The target is an HPr domain-containing protein from Eubacteriales: MITKKMFSTINEIQQIQRLASVCPEPVGIHSEDGSIIIDAKSYIGMYAIDFRRPVCIVTESKEFHEAIRDIGKTITD

The starting binder is an antibody Fv, numbered sequentially along each chain: VH: QVQLVQSGAEVKKPGASVKVSCKASGYDITDDAIHWVRQAPGQGLEWMGRIIPEFDLIKYAPRLQDRVTMTRDTSTSTVYMELSSLRSEDTAVYYCARQLNQYGLDYWGQGTTVTVSS VL: DVVMTQSPLSLPVTLGQPASISCKSSQSLLHSNGITTLHWFQQRPGQSPRRLIYKVSNRASGVPDRFSGSGSGTDFTLKISRVEAEDVGVYYCMQMKQWPFTFGQGTRLEIK

Structure prediction before any mutation:
């Protein structure tokens, strides 16, 4: 499952990490062009991605995708 | 210092409901998750569910999902577990416990004894 | 559900001797990111459970270094190098990889 997101604040990004840290399933964040793939549970990995552009949240957790519905803006194509 | 303080012991009749509170202090309850775990007399631990207070995100154990409700009140730093349609086998000590990231359940409440007797 | 099986269920030990508790899971507890969410708890008589070891081998704050954890995949061990009187209680392993989270049956440690 993939949800494309645009985040506008550091607090939104921190919410994603806090939620990922208690999620048992793997949670990945992919850059828009797919060139960078990080683990949302990793503090160091989170600095590798440019959050000024949209990102893809990649996880099999339906719970996670539902929880982030109101964090940032969902990008639809 | 982190502390989880639970409500007092309860005696209930079969068919009633019980609501146990767990008040957190020494940290922001919106940062982590709170789990509920129960222990029948002389028995092991049974996981009942987890709430993530920041997101009101709840996962129930399948065995209990029809009878358990977890809620929170972030303004009072308190989470609640309500168990309905009580049976004698629900007699147990009920614990709340904090999940710190992926480091397990680091702080536990003192436990709340619920006795269900006819 | 992931079944957590502890052995032995009852463990009488002479003071000062080592103790070893096995915990086996019905499925691997290894996440794709390399973390293994297997935790150990100690419950002394009349007390709430206390975190002892987290993520297989990490001692919680305030836990003496006579306690150690090891293992991988599905097979895990808690060891006490020299049992003391205060170690009496029930020890539980817990998995936090897959819903629902589950505990082992518990191992009762007693001084004989």

The antibody sits over a target helix carrying Q15, R18, L19, S21 and V22, and the loop from C23 to P26 that follows. Target D39 and K41 lie on one side, E63 and I71 on the other. The structures and the effect of every swap are computed predictions, not measurements. Each step starts from the best design so far, the parent.

What does light-chain N33D do, given that the asparagine hydrogen bonds to target D39? It is predicted to boost binding greatly, and this variant becomes the parent. The aspartate rests against target P26, while heavy-chain Q102 gains hydrogen bonds to the backbone of target S21 and C23, and heavy-chain N101 eases off S21. An acid near D39 would normally be unwelcome, so the benefit may come from these surrounding adjustments.

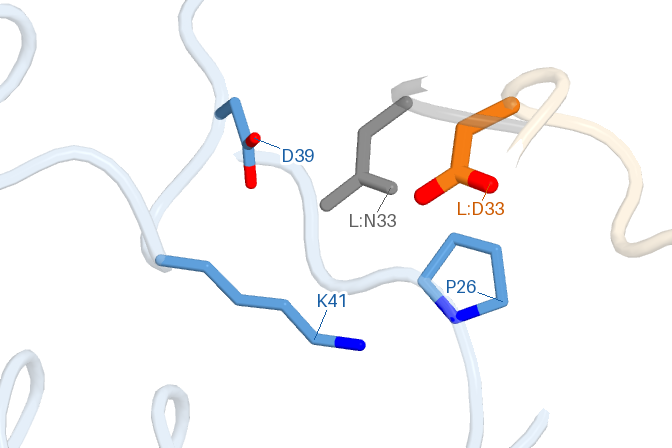
Light-chain N33D, with the old side chain in gray, the new one in orange, and target P26, D39 and K41 in blue. Each close-up shows one of several predicted models, with close polar atoms joined by dashes; the description keeps to bonds found in a majority of the models.

How does heavy-chain Q99M fare, where the glutamine lies against target V22? Predicted binding is sharply reduced, and the parent stays. The variant has no reliable pose to inspect. Methionine is similar in size, which suggests that the glutamine's polar amide matters even beside a valine.

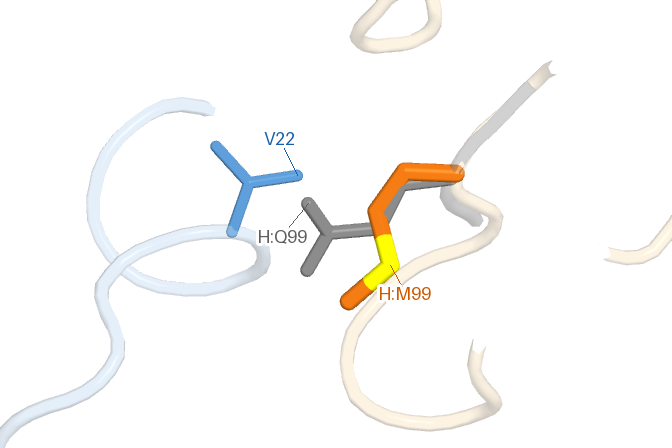
Heavy-chain Q99M, overlaid on the parent's pose beside target V22.

What about heavy-chain F55Y, which adds a hydroxyl to a ring nestled among target Q15, L19 and I71? The swap is predicted to diminish binding severely. No trustworthy complex emerges, but a plausible cause is the cost of burying a polar group in a largely hydrophobic patch.

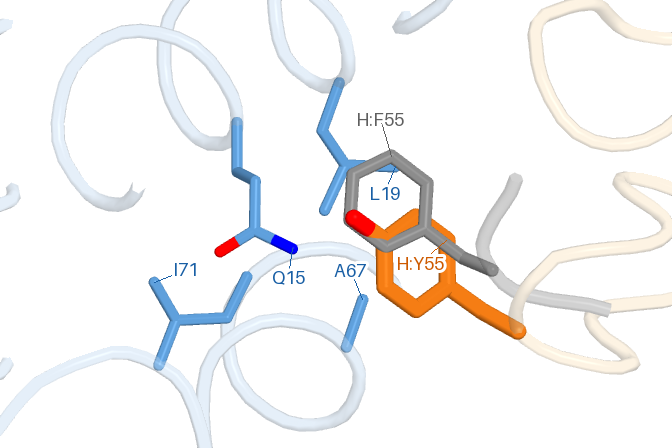
Heavy-chain F55Y with target Q15, L19, A67 and I71.

Light-chain S32 only grazes target P26, so what comes of S32L? Predicted binding is reduced. The leucine does settle against P26, but heavy-chain Q102 loses its contact with target K41. The added packing apparently fails to repay what it disturbs.

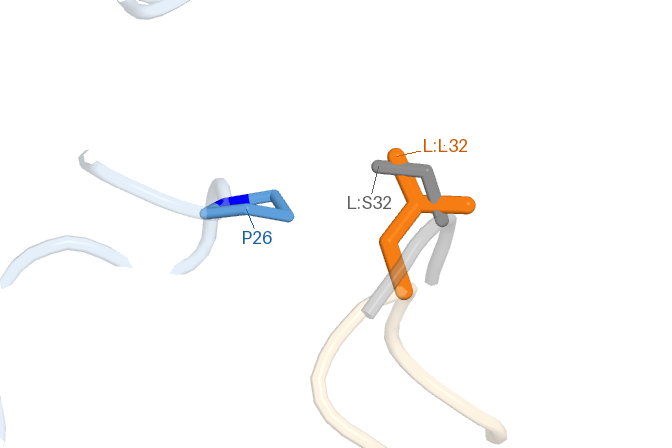
Light-chain S32L beside target P26.

What happens with heavy-chain D31L + light-chain W99Y, where the aspartate brushes target R18 and the tryptophan leans on target P24? Predicted binding is essentially unchanged, so neither swap is kept. The leucine lies along R18 and the tyrosine still covers P24. Heavy-chain N101 regains its packing against target S21 while heavy-chain Q102 loses its backbone hydrogen bonds, so gains and losses may cancel.

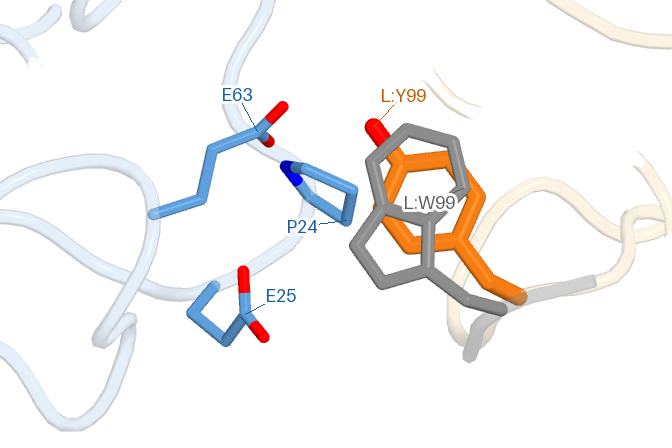
Light-chain W99Y with target P24, E25 and E63.

Heavy-chain I52 presses on target V22, and heavy-chain I58 just reaches target E63. What does I52T + I58L do? The pair is predicted to diminish binding greatly and leaves no dependable pose. A smaller, polar threonine against the valine is the likelier culprit, though the two swaps cannot be separated.

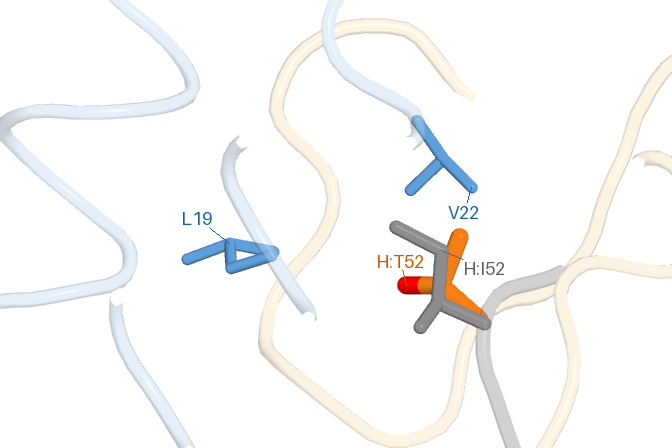
Heavy-chain I52T, overlaid on the parent's pose with target L19 and V22.

How about heavy-chain R50D + light-chain H31F? The arginine forms a salt bridge with target E63, while the histidine touches target P24 and P26 and hydrogen bonds to the P24 backbone. Predicted binding falls steeply, and the new contacts are too uncertain to read. Either swap could be responsible, since aspartate would face a like charge and phenylalanine cannot make the hydrogen bond.

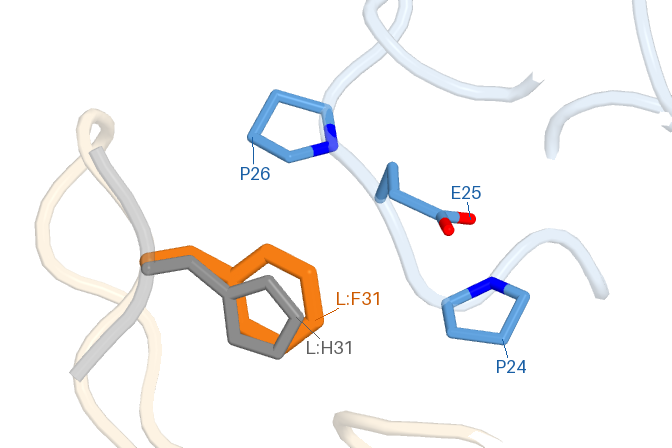
Light-chain H31F, overlaid on the parent's pose with target P24, E25 and P26.

What follows from heavy-chain F55T + light-chain W99L, replacing one ring on target Q15, L19 and I71 and another on target P24? Predicted binding is much reduced. The antibody cannot be placed with confidence. Both new side chains are smaller and probably leave hydrophobic surface uncovered, though each one's share is unknown.

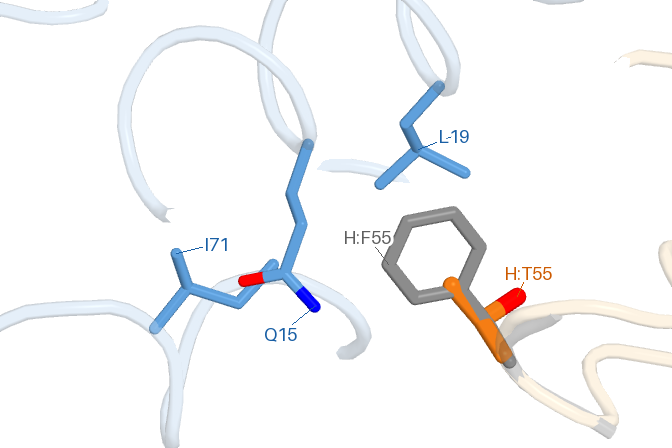
Heavy-chain F55T, overlaid on the parent's pose with target Q15, L19 and I71.

Heavy-chain E54 forms a salt bridge with target R18, and light-chain F101 rests on target P24. What is the effect of E54R + F101V? Together they are predicted to diminish binding sharply. With no credible pose, chemistry is the only guide: the two arginines may repel, and valine may fall short of the proline.

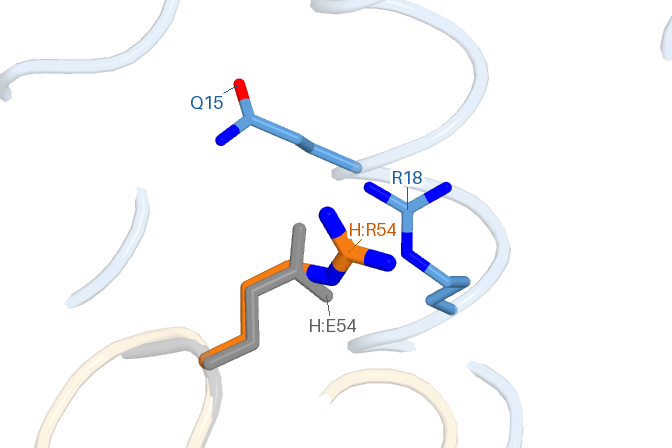
Heavy-chain E54R, overlaid on the parent's pose with target Q15 and R18.

And heavy-chain R50D + E54I, which changes the salt bridge partners of both target E63 and R18? Predicted binding drops far below the parent's, and the pose is unresolved. Neither replacement can supply the original pairing, which suggests that at least one of these charge matches is important.

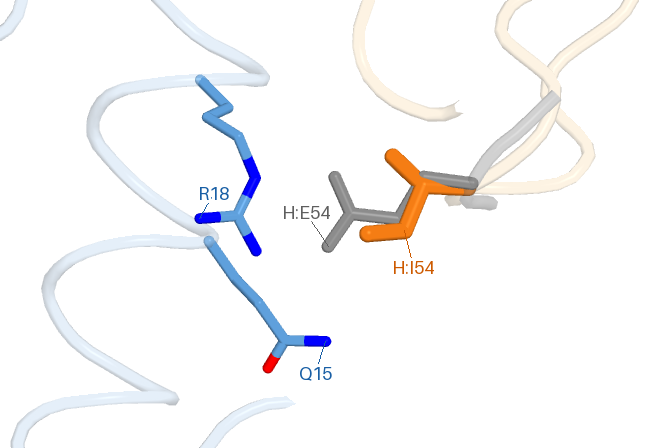
Heavy-chain E54I, overlaid on the parent's pose with target Q15 and R18.

What does light-chain H31E do alone, in place of the histidine that spans target P24 and P26 and bonds to the P24 backbone? Predicted binding is greatly reduced. The glutamate keeps only the P26 contact. Like the phenylalanine tried earlier, it has no donor to offer a backbone carbonyl, and its charge may also sit poorly near target E25.

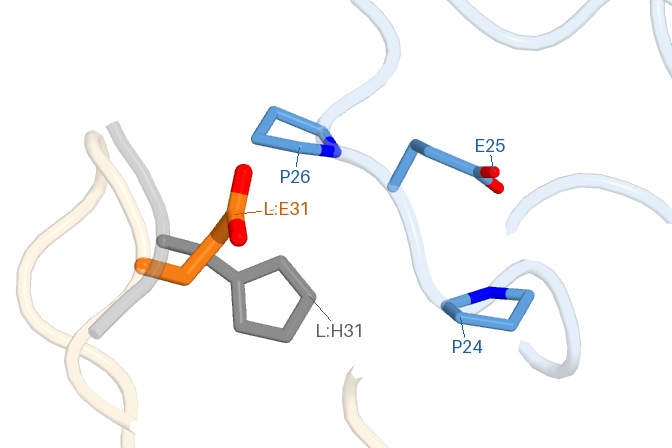
Light-chain H31E with target P24, E25 and P26.

Where does heavy-chain D32G + light-chain K97Y lead? The aspartate has no lasting target contact, and the lysine only skims target P24. The pair is predicted to boost binding strongly, and both swaps join the parent. The glycine grazes target V22 and the tyrosine skims P24, while heavy-chain A33 and light-chain H31 lose their packing on V22 and P24, respectively. These contacts do not explain the gain, which may come from altered loop shape.

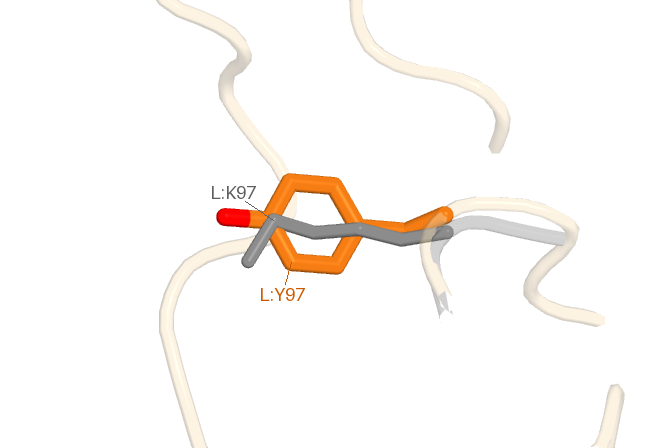
Light-chain K97Y, with no target residue close enough to draw.

What if heavy-chain R50Y + light-chain D33T replaces the arginine paired with target E63 and the aspartate against target P26? Predicted binding is sharply reduced. The antibody shifts, with the tyrosine meeting target P24 and hydrogen bonding to E25, and the threonine touching target D39. Heavy-chain T30 and D31 pick up target R18, but heavy-chain F55 leaves target Q15 and I71, and heavy-chain L57 leaves target A67. The new contacts seem a poor trade for the original seating.

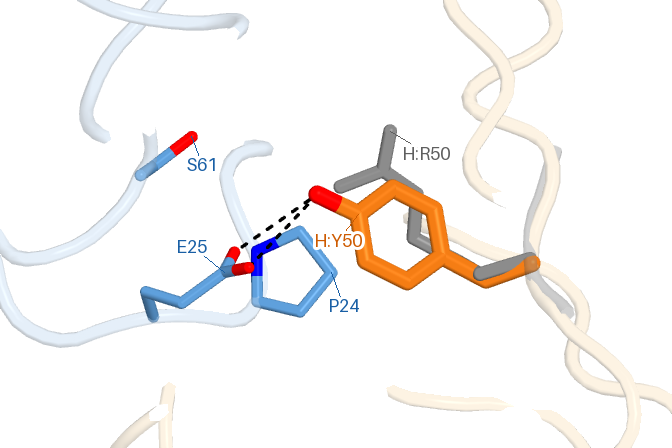
Heavy-chain R50Y with target P24, E25 and S61, the parent overlaid on the variant's pose.

Does heavy-chain T30L matter, at a position with no consistent target contact? Predicted binding stays about the same, and the parent keeps its threonine. The leucine does not engage the target either, which probably explains the indifference, although heavy-chain L57 slips off target A67.

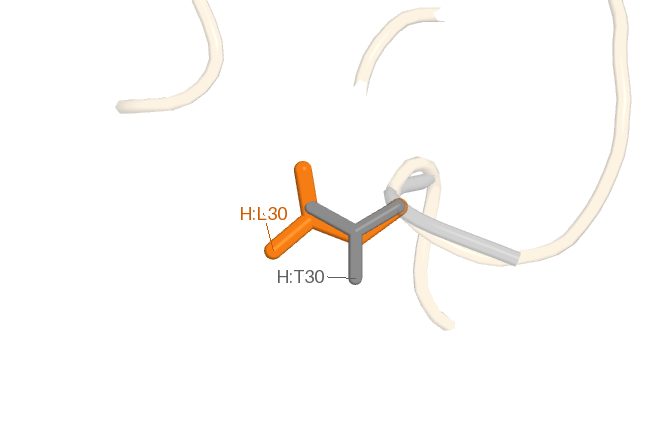
Heavy-chain T30L, with no target residue near enough to show.

What comes of heavy-chain Q102F + light-chain Y97L? The glutamine bonds to the backbone of target S21 and C23 and lies against K41, while the tyrosine lightly touches target P24. This step is predicted to diminish binding greatly. The phenylalanine retains K41 and bonds to S21 through its own backbone, but the C23 bond disappears, as does the bond from light-chain H31 to P24. Those losses are a likely cause, though either swap could contribute.

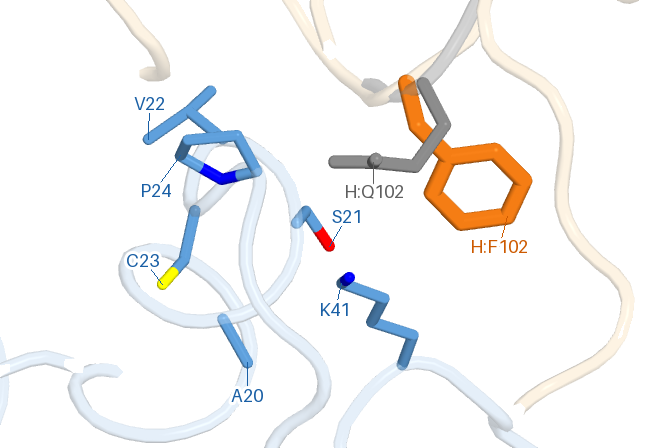
Heavy-chain Q102F with target A20 through P24 and K41.

Heavy-chain N101 now makes only glancing contact with target S21 and V22, so how does N101L fare? Predicted binding is much reduced. The leucine makes the same faint contacts, so they offer no explanation. The asparagine may help hold its own loop in shape.

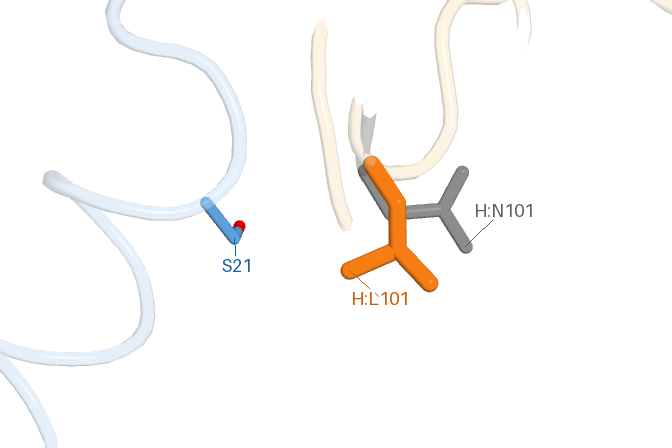
Heavy-chain N101L beside target S21.

What about heavy-chain Y103D + light-chain W99Y, where the tyrosine has no stable target contact and the tryptophan covers target P24? Predicted binding is improved, and both swaps are carried forward. The aspartate makes no steady contact either, the new tyrosine covers P24, and light-chain H31 regains its packing on that proline. W99Y appeared earlier in a neutral pair on a different parent, so neither swap can take sole credit.

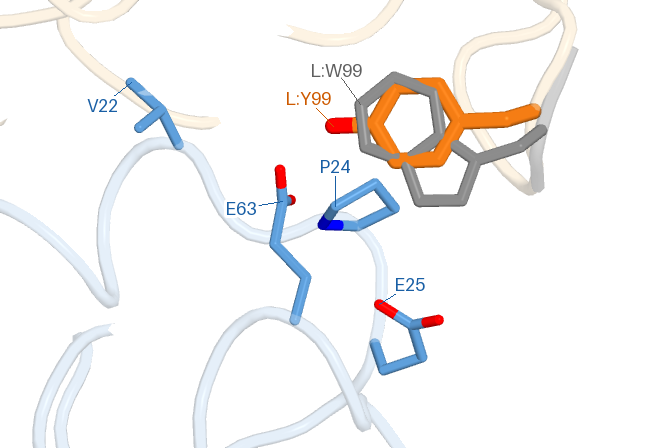
Light-chain W99Y with target V22, P24, E25 and E63.

How does the site respond to heavy-chain L57W, where the leucine sits against target E63 and A67? The swap is predicted to diminish binding severely and is dropped. The tryptophan keeps both contacts and adds target L19, but E63 changes its salt bridge partner from heavy-chain R50 to heavy-chain K59. The bulky ring probably disrupts a pairing that the lysine cannot fully replace.

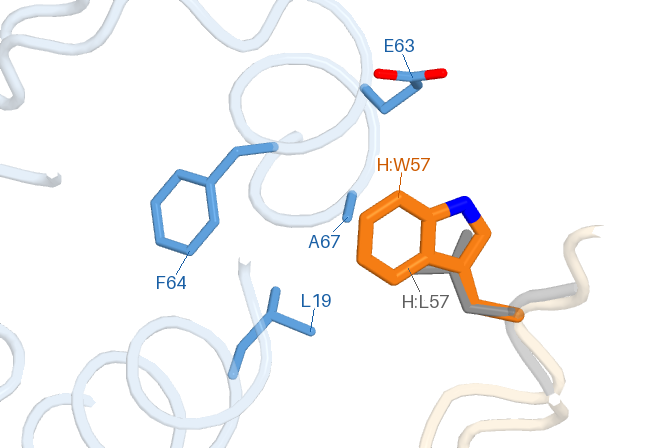
Heavy-chain L57W with target L19, E63, F64 and A67.

The best design in the series carries heavy-chain D32G + Y103D and light-chain N33D + K97Y + W99Y. Its interface is confidently modelled, and its predicted binding is far better than that of the start.

Its sequence is: VH: QVQLVQSGAEVKKPGASVKVSCKASGYDITDGAIHWVRQAPGQGLEWMGRIIPEFDLIKYAPRLQDRVTMTRDTSTSTVYMELSSLRSEDTAVYYCARQLNQDGLDYWGQGTTVTVSS VL: DVVMTQSPLSLPVTLGQPASISCKSSQSLLHSDGITTLHWFQQRPGQSPRRLIYKVSNRASGVPDRFSGSGSGTDFTLKISRVEAEDVGVYYCMQMYQYPFTFGQGTRLEIK

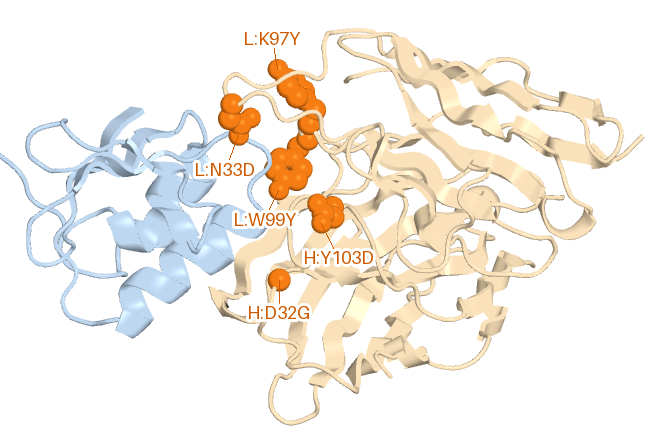
The final complex, with the target in pale blue, the binder in pale orange, and side chains that differ from the start as orange spheres.

Against this target, the predictions favor close packing along the helix, flanked by matched charges. Heavy-chain F55 supplies a nonpolar ring for target Q15, L19 and I71, heavy-chain I52 and Q99 cover target V22, and a medium-sized leucine at heavy-chain 57 suits target E63 and A67. Positive heavy-chain R50 pairs with target E63 and negative heavy-chain E54 with target R18, although neither was changed alone.

Along the target's loop, they favor hydrogen bonds to the backbone from light-chain H31 and heavy-chain Q102, with aromatic rings at light-chain 99 and 101 against target P24. Aspartate is preferred to asparagine at light-chain 33 despite nearby target D39. The other predicted gains come from paired swaps involving positions that hardly touch the target, so the rim is worth varying.

The changes to avoid are a hydroxyl on heavy-chain F55, tryptophan's bulk at heavy-chain 57, an acid at light-chain 31, and greasy replacements for heavy-chain Q99, heavy-chain N101 or light-chain S32. In these predictions, extra packing is worth less than keeping the existing polar contacts and the seating of the antibody intact.